Scientist: The target is an ATPase from Xylella fastidiosa, possibly just one domain, and the binder is an antibody Fv.

Target sequence: MDELTGLKADLAQIVRLALAEQAEDVHLFAARLVRKYRGTEPELAEQVALLLRASPHRAGALLRR

Starting heavy (HC) and light (LC) chains: VH: QVQLVQSGPEVKKPGASVKVSCKASGYTFSKSMISWVRQAPGQGLEWLGWILPFLGATNYAQKFQGRVTMTTDTSTSTASMELRSLRSDDTAVYYCAREEKGDTDDDDDDIPLVLDPWGQGTLVTVSS VL: DIQMTQSPVSLSASVGDRVTITCRASQSIGKELNWYQQKPGRAPKLLIYYASSLHTGGPSRFSGRGSETEFSLTISSLQPEDFATYYCQQNYDITNTFGQGTKLEIK

This is the structural model for those sequences.
């Protein structure tokens, strides 16, 4: 049995990114996690989405000048 | 400026494996995800999964779970996708694409995720 | 899986026509819908994201509308280079489903 799957594994990856000071990667990965959990953890997904919208890292590469 | 250049066409027999590579340039490779999408002849687009290069973290579409492996080499800015146990219905053009955030000015909007740019595609033909 | 159904499957039109292509989701997806343009033998190209945001450098004759389950792409005055296949894509959940495509052909 895999002890770190799903949400537990994703939490560990967020911590790894944060400790490596990869804030833009945290934001990008978390944006994917919102999509991953909308069906099964809708309250969590919405809480994470709110944090992402408030973050200075919300700007993407598509519209940079 | 931003480019994804893929490896050349492959011809394989059923049961074999194929590995398609995708070399990125013009952006910081570790700061965007790579998604893989395929298109069978005359058909629509089908997403296979994504990889975050910094961690090697992946998520695969359920249909491909167990048959696909995605990896990256950040020193060469190269993503690779391996598809195993090939069948004739795996014949398709395989695309890599950079997955990145879209931008909006509305603070109430969700963070959009988009595929831009795409690689030129790699035809994989599976025939006996 | 969230199913994305495009209509029409194909469309013939003349240069200068106004055309509208629709995309329906099997459940609400908010505004998490992208449009891609693909010409024969070429990779898809991002055209519109988040239902209505035109990708940088895209022609202003393209516009997107919709939310929840019903979306449309409109070309206000069709140009010769617009004959292509158009795909919608939901990016609301992990499945990332594309519509089956709408082929826009010259009449």
């Amino acid at each position: 049995m895999d002890e770190l799957t799903g949400l537990k594994a994703d939490l560990a990856q967020i911590v790894r990114l944060a400790l490596a000071e990869q804030a833009e990667d945290v934001h990008l990965f978390a944006a994917r996690l919102v999509r991953k959990y909308r069906g099964t953890e809708p309250e969590l997904a919405e809480q994470v989405a709110l944090l992402l919208r408030a973050s200075p890292h919300r700007a993407g590469a598509l519209l940079r000048r | 400026q931003v480019q994804l250049v893929q490896s050349g066409p492959e011809v394989k027999k059923p049961g074999a494996s194929v590995k398609v590579s995708c070399k990125a340039s013009g952006y910081t490779f570790s700061k965007s995800m790579i998604s893989w999408v395929r298109q069978a002849p005359g058909q629509g687009l089908e997403w296979l999964g994504w990889i975050l290069p910094f961690l090697g973290a992946t998520n695969y579409a359920q249909k491909f779970q167990g048959r696909v492996t995605m990896t990256t080499d950040t020193s060469t800015s190269t993503a690779s996708m391996e598809l195993r146990s090939l069948r004739s219905d795996d014949t398709a053009v395989y695309y890599c694409a950079r997955e990145e955030k879209g931008d909006t000015d509305d603070d109430d909007d969700d963070i959009p995720l988009v595929l831009d740019p795409w690689g030129q595609g790699t035809l994989v033909t599976v025939s006996s | 899986d969230i199913q994305m159904t495009q209509s029409p499957v194909s469309l013939s039109a003349s240069v200068g026509d106004r055309v509208t292509i629709t995309c329906r989701a099997s459940q609400s997806i908010g505004k998490e819908l992208n449009w891609y343009q693909q010409k024969p033998g070429r990779a898809p190209k991002l055209l519109i994201y988040y239902a209505s945001s035109l990708h940088t450098g895209g022609p202003s004759r393209f516009s997107g509308r919709g939310s929840e389950t019903e979306f449309s792409l409109t070309i206000s005055s069709l140009q010769p280079e617009d004959f292509a296949t158009y795909y919608c894509q939901q990016n609301y959940d992990i499945t990332n489903t594309f519509g089956q495509g709408t082929k826009l052909e010259i009449k």

What is the site like?

Colleague: It is mostly helical, mixing hydrophobic side chains with charged ones, many of them arginines. All structures and binding effects here are computed from modelled interfaces, not measured. Numbering is sequential along each chain, and residues without HC or LC are the target's.

Scientist: The first step takes HC Lys31 to His, HC Lys101 to Glu and HC Ile111 to Val. What happens?

Colleague: It underperforms in silico, so the parent stays. No reliable pose emerges. In the parent, HC Lys31 hydrogen-bonds to Gln22 and HC Lys101 to His27 and His57, while HC Ile111 lies against His27, Leu52, Arg53 and Arg58. The blame can't be divided.

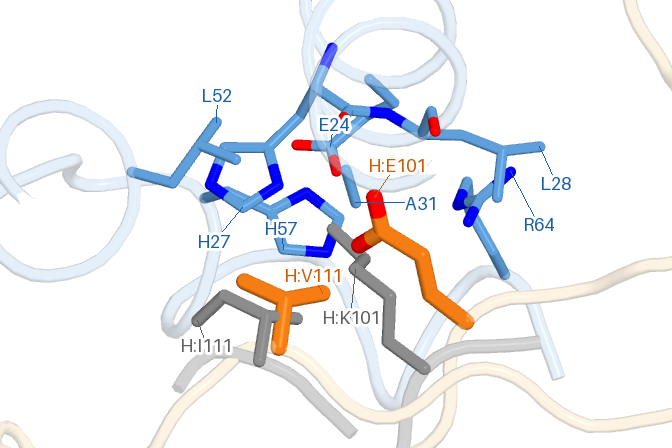
HC Lys101 to Glu and HC Ile111 to Val near target His27, Leu52 and His57, with old side chains gray, new ones orange and target residues blue. The close-ups each come from a single predicted structure, whose polar contacts are dashed; a bond that most other predictions lack is treated as absent in the text.

Scientist: And HC Gly102 to Lys, in CDR-H3?

Colleague: Predicted binding is greatly reduced, with no dependable pose, and it is dropped. The glycine only grazes Arg58. Lysine may crowd the loop or bring unwelcome positive charge.

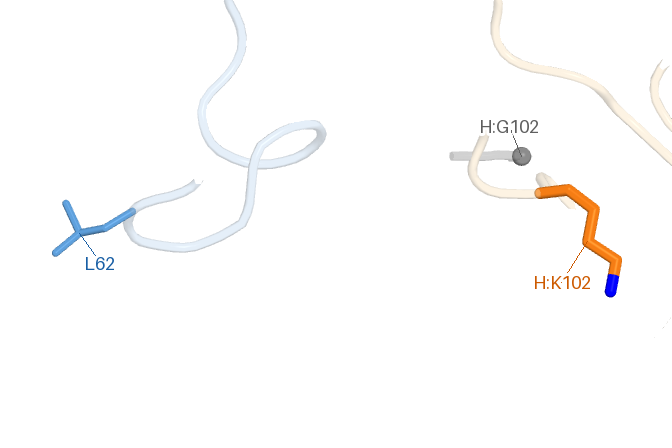
HC Gly102 to Lys with target Leu62.

Scientist: What about LC Glu32 to Asn, LC Asp93 to Ser and LC Ile94 to Gln?

Colleague: Predicted affinity is higher, making this the parent. In CDR-L3, LC Gln94 keeps the contact with Lys36 and adds a backbone hydrogen bond to Arg32, while LC Ser93 stays marginal. However, LC Asn32 trades salt bridges with Arg35 and Arg38 for a hydrogen bond to Arg35, and HC Asp110 loses its Arg53 bridge. The contacts don't fully explain the gain.

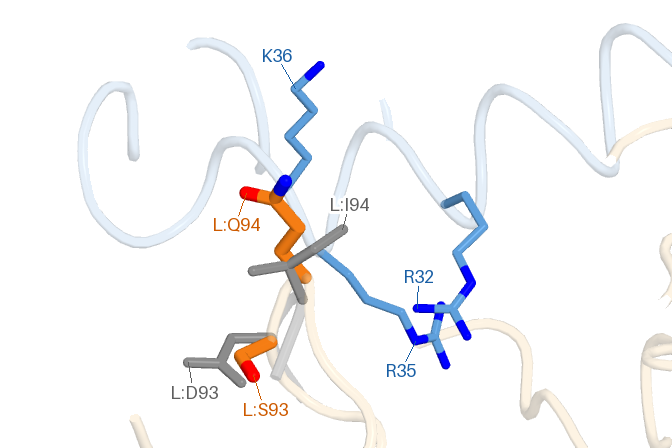
LC Ile94 to Gln and LC Asp93 to Ser beside target Arg32, Arg35 and Lys36.

Scientist: HC Ser32 to Arg, HC Leu55 to Phe and HC Asp116 to Tyr?

Colleague: That is computed to be unfavorable and isn't kept. HC Arg32 and HC Tyr116 gain packing against Leu28 and Leu62, respectively. But in CDR-H2, HC Phe55 loses leucine's contact with Leu17, and neighboring HC Phe54 leaves Gln22. The ring may fit poorly.

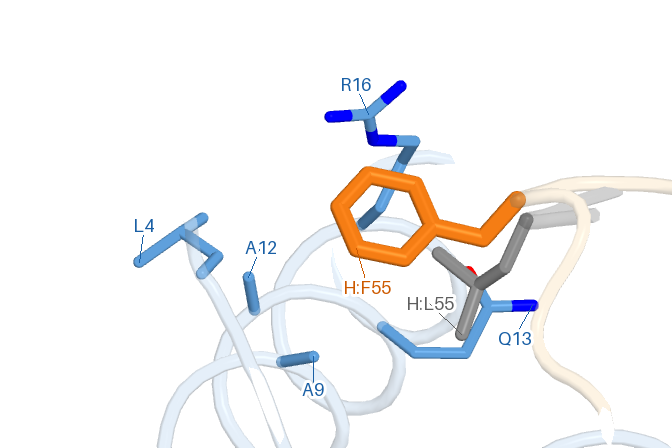
HC Leu55 to Phe near target Gln13 and Arg16, with the old binder laid onto the new pose.

Scientist: How do HC Asp108 to Lys, LC Tyr49 to Phe and LC Tyr92 to Asp fare?

Colleague: They are predicted to destabilize the complex severely, so the parent stands. The pose becomes uncertain. LC Tyr92 ordinarily rests against Arg38, HC Asp108 brushes Arg53, and framework LC Tyr49 makes no lasting contact. Losing the ring or putting lysine near arginine could each hurt.

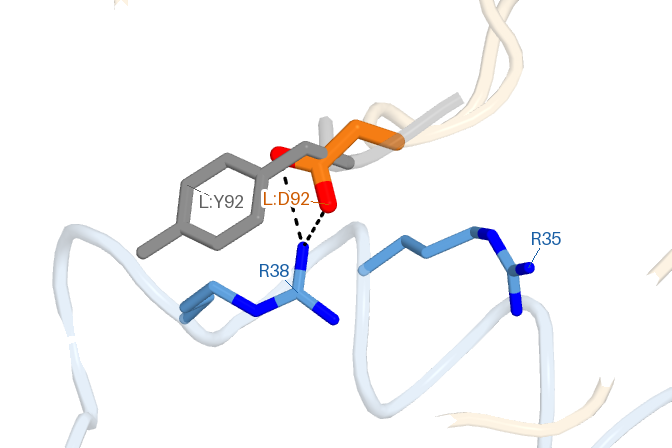
LC Tyr92 to Asp beside target Arg35 and Arg38.

Scientist: Next, HC Lys31 to His, HC Glu100 to Arg and LC Asn91 to Asp?

Colleague: This outperforms the parent in silico and replaces it. LC Asp91 keeps its backbone hydrogen bond to Arg35 and adds a salt bridge, a plausible source of the gain. HC His31 settles against Glu24. HC Arg100 gives up contact with Ala61, LC Asn32 with Arg35, and HC Trp50 with Phe29.

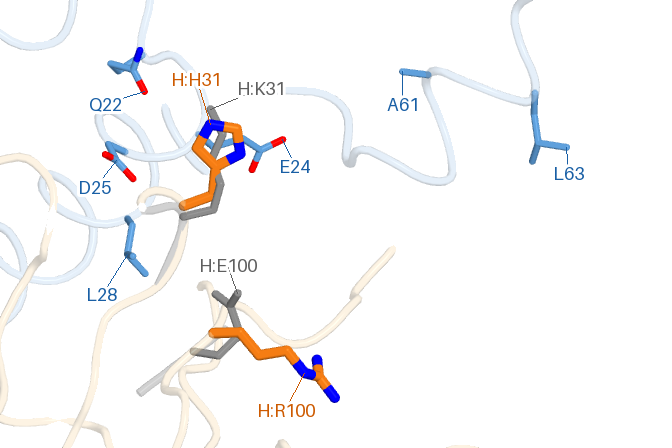
HC Lys31 to His and HC Glu100 to Arg with target Gln22, Glu24 and Ala61.

Scientist: HC Met33 to Ile, in CDR-H1?

Colleague: Predicted binding is improved, and it carries forward. Isoleucine touches Leu28 and Arg32 more lightly than methionine, but HC Trp50 regains Phe29. The shorter, branched side chain may let that ring settle.

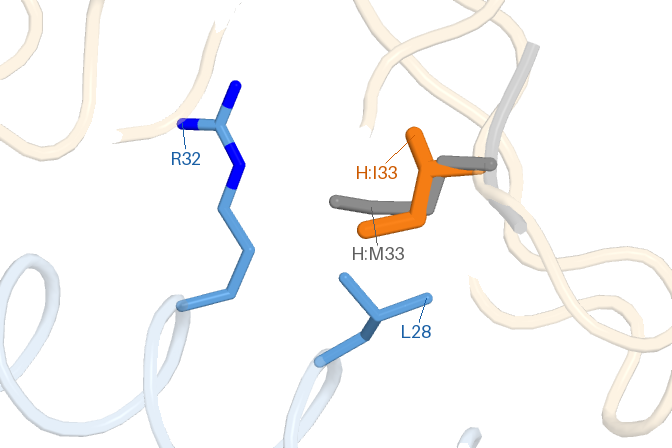
HC Met33 to Ile beside target Leu28 and Arg32.

Scientist: HC Asp106 to Ser?

Colleague: Predicted binding is essentially unchanged, so the aspartate stays. Its salt bridge with Arg58 disappears and serine finds no steady partner, suggesting that bridge contributes little.

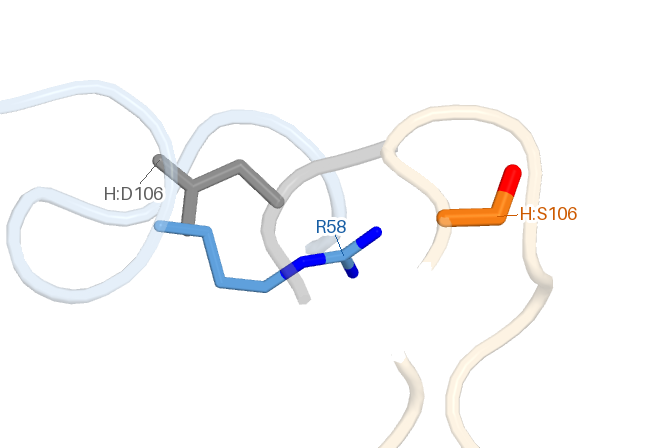
HC Asp106 to Ser near target Arg58, with the old binder laid onto the new pose.

Scientist: What of HC Glu99 to Gln, HC Asp105 to Glu and HC Asp109 to Tyr?

Colleague: Predicted affinity is far lower, without a trustworthy pose, and they are discarded. In the parent, HC Glu99 forms a salt bridge with Arg32, HC Asp109 makes a backbone hydrogen bond to Arg53, and HC Asp105 has no regular partner. Removing negative charge near these arginines is a likely cost.

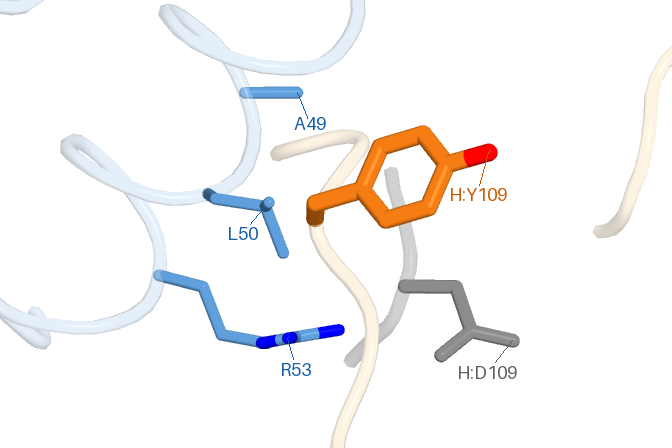
HC Asp109 to Tyr near target Ala49, Leu50 and Arg53.

Scientist: HC Phe54 to Ala, HC Leu55 to Asn and HC Ile111 to Val?

Colleague: The combination underperforms in silico and is set aside. HC Ala54 touches Asp25 instead of Leu17, Ala20 and Gln22. HC Asn55 hydrogen-bonds to Gln13 but lets go of Arg16, Leu17 and Phe29, and HC Val111 loses Leu52. Reduced hydrophobic burial probably outweighs the new bond.

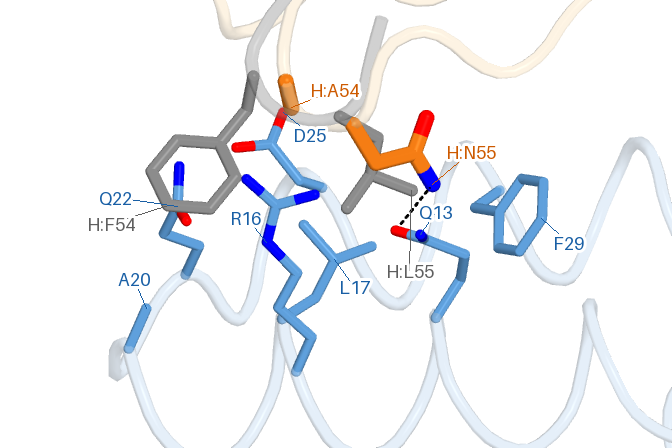
HC Leu55 to Asn and HC Phe54 to Ala among target Gln13, Leu17, Ala20 and Phe29.

Scientist: And HC Asp108 to Gly with LC Asn96 to Asp?

Colleague: The pair is predicted to stabilize the complex and becomes the parent. LC Asp96 turns a hydrogen bond with Arg32 into a salt bridge. HC Gly108 goes from skimming Arg53 to making a backbone hydrogen bond with it. HC Asp106 and HC Asp110 gain similar bonds, and the latter also bridges to Arg35. Glycine may let the loop reseat, though either substitution could be responsible.

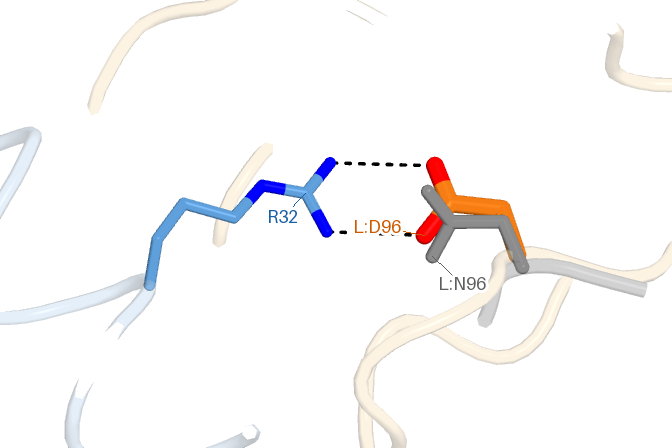
LC Asn96 to Asp beside target Arg32.

Scientist: HC Leu55 to Arg?

Colleague: It is computed to be strongly unfavorable, so leucine stays. Of leucine's partners, Gln13, Arg16, Leu17 and Phe29, only Arg16 remains. A positive charge presumably suits neither that neighbor nor the hydrophobic patch.

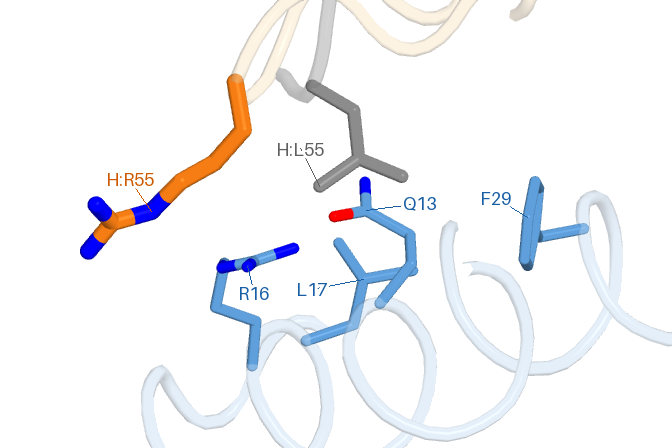
HC Leu55 to Arg with target Gln13, Arg16, Leu17 and Phe29.

Scientist: HC Ser32 to Gly, HC Lys101 to Glu and HC Pro112 to Ala?

Colleague: Predicted binding is about the same, and the parent is retained. HC Glu101 holds His27 as lysine does, and HC Ala112, like proline, hardly reaches Arg35. HC Gly32 gains a backbone hydrogen bond to Asp25, while HC His31 loses Glu24.

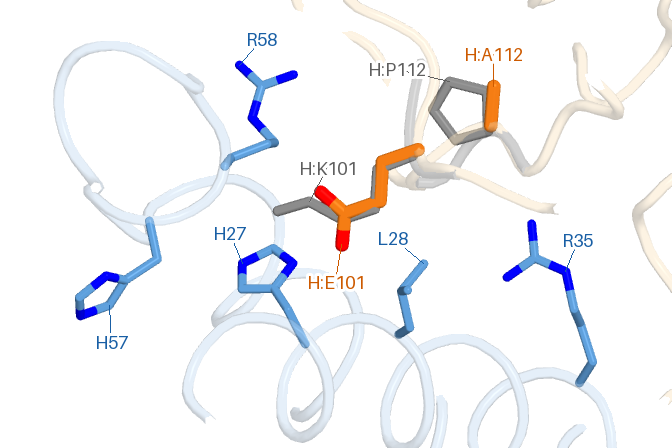
HC Lys101 to Glu and HC Pro112 to Ala near target His27 and Arg35.

Scientist: HC Leu55 to Lys?

Colleague: Predicted affinity is much lower, and it isn't adopted. Like arginine, lysine keeps only Arg16. HC Leu52 picks up Leu17 and Asp25, apparently without compensating.

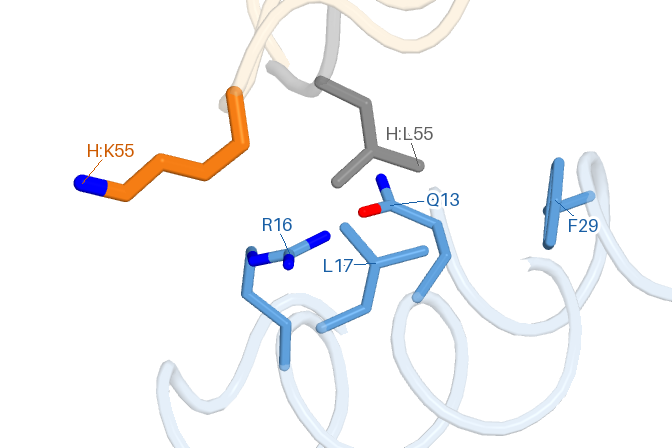
HC Leu55 to Lys with target Gln13, Arg16, Leu17 and Phe29.

Scientist: HC Ser32 to Gly, HC Leu55 to Arg and HC Lys101 to Glu together?

Colleague: Predicted binding is sharply reduced, leaving the parent in place. HC Gly32 stays peripheral and HC Glu101 gains a salt bridge with Arg58, but HC Arg55 again contacts only Arg16, and CDR-H3 loses bonds to Arg35 and Arg53. HC Arg55 is the likely cause, given its effect alone.

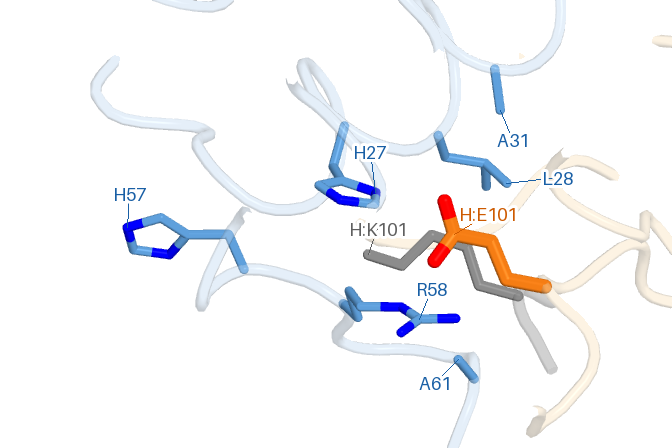
HC Lys101 to Glu near target His27, His57 and Arg58.

Scientist: Which design is best overall?

Colleague: The one from step eleven, with a confidently modelled interface and far higher predicted affinity than the start. It carries HC His31, HC Ile33, HC Arg100 and HC Gly108, plus LC Asn32, LC Asp91, LC Ser93, LC Gln94 and LC Asp96.

Final sequences: VH: QVQLVQSGPEVKKPGASVKVSCKASGYTFSHSIISWVRQAPGQGLEWLGWILPFLGATNYAQKFQGRVTMTTDTSTSTASMELRSLRSDDTAVYYCARERKGDTDDDGDDIPLVLDPWGQGTLVTVSS VL: DIQMTQSPVSLSASVGDRVTITCRASQSIGKNLNWYQQKPGRAPKLLIYYASSLHTGGPSRFSGRGSETEFSLTISSLQPEDFATYYCQQDYSQTDTFGQGTKLEIK

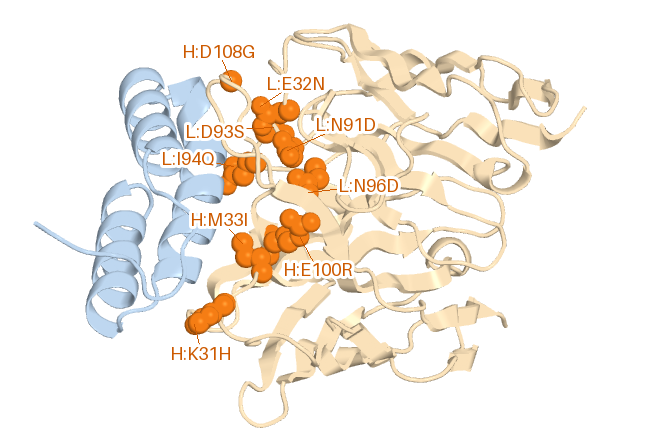
The whole final complex, target pale blue and binder pale orange, with side chains that differ from the start as orange spheres.

Scientist: So what does this target want?

Colleague: The predictions favor well-placed acids against its arginines: HC Glu99 and LC Asp96 at Arg32, LC Asp91 at Arg35, and HC Asp110 at Arg35 and Arg38. Arg53 is held by backbone hydrogen bonds from CDR-H3, including HC Gly108.

They also favor hydrophobic cover: HC Trp50, HC Leu52, HC Phe54 and HC Leu55 over Leu17, Ala20 and Phe29, with HC Ile33 at Leu28, HC Ile111 at Leu52, HC Leu113 at Ala31 and LC Tyr92 at Arg38. Many of these are supported only by contacts or grouped substitutions.

The clearest things to avoid are positive charge at HC position 55 and lysine at HC position 102. Designs that shrink the hydrophobic contacts or neutralize HC Glu99 also fare worse in the predictions, though those changes never appear alone.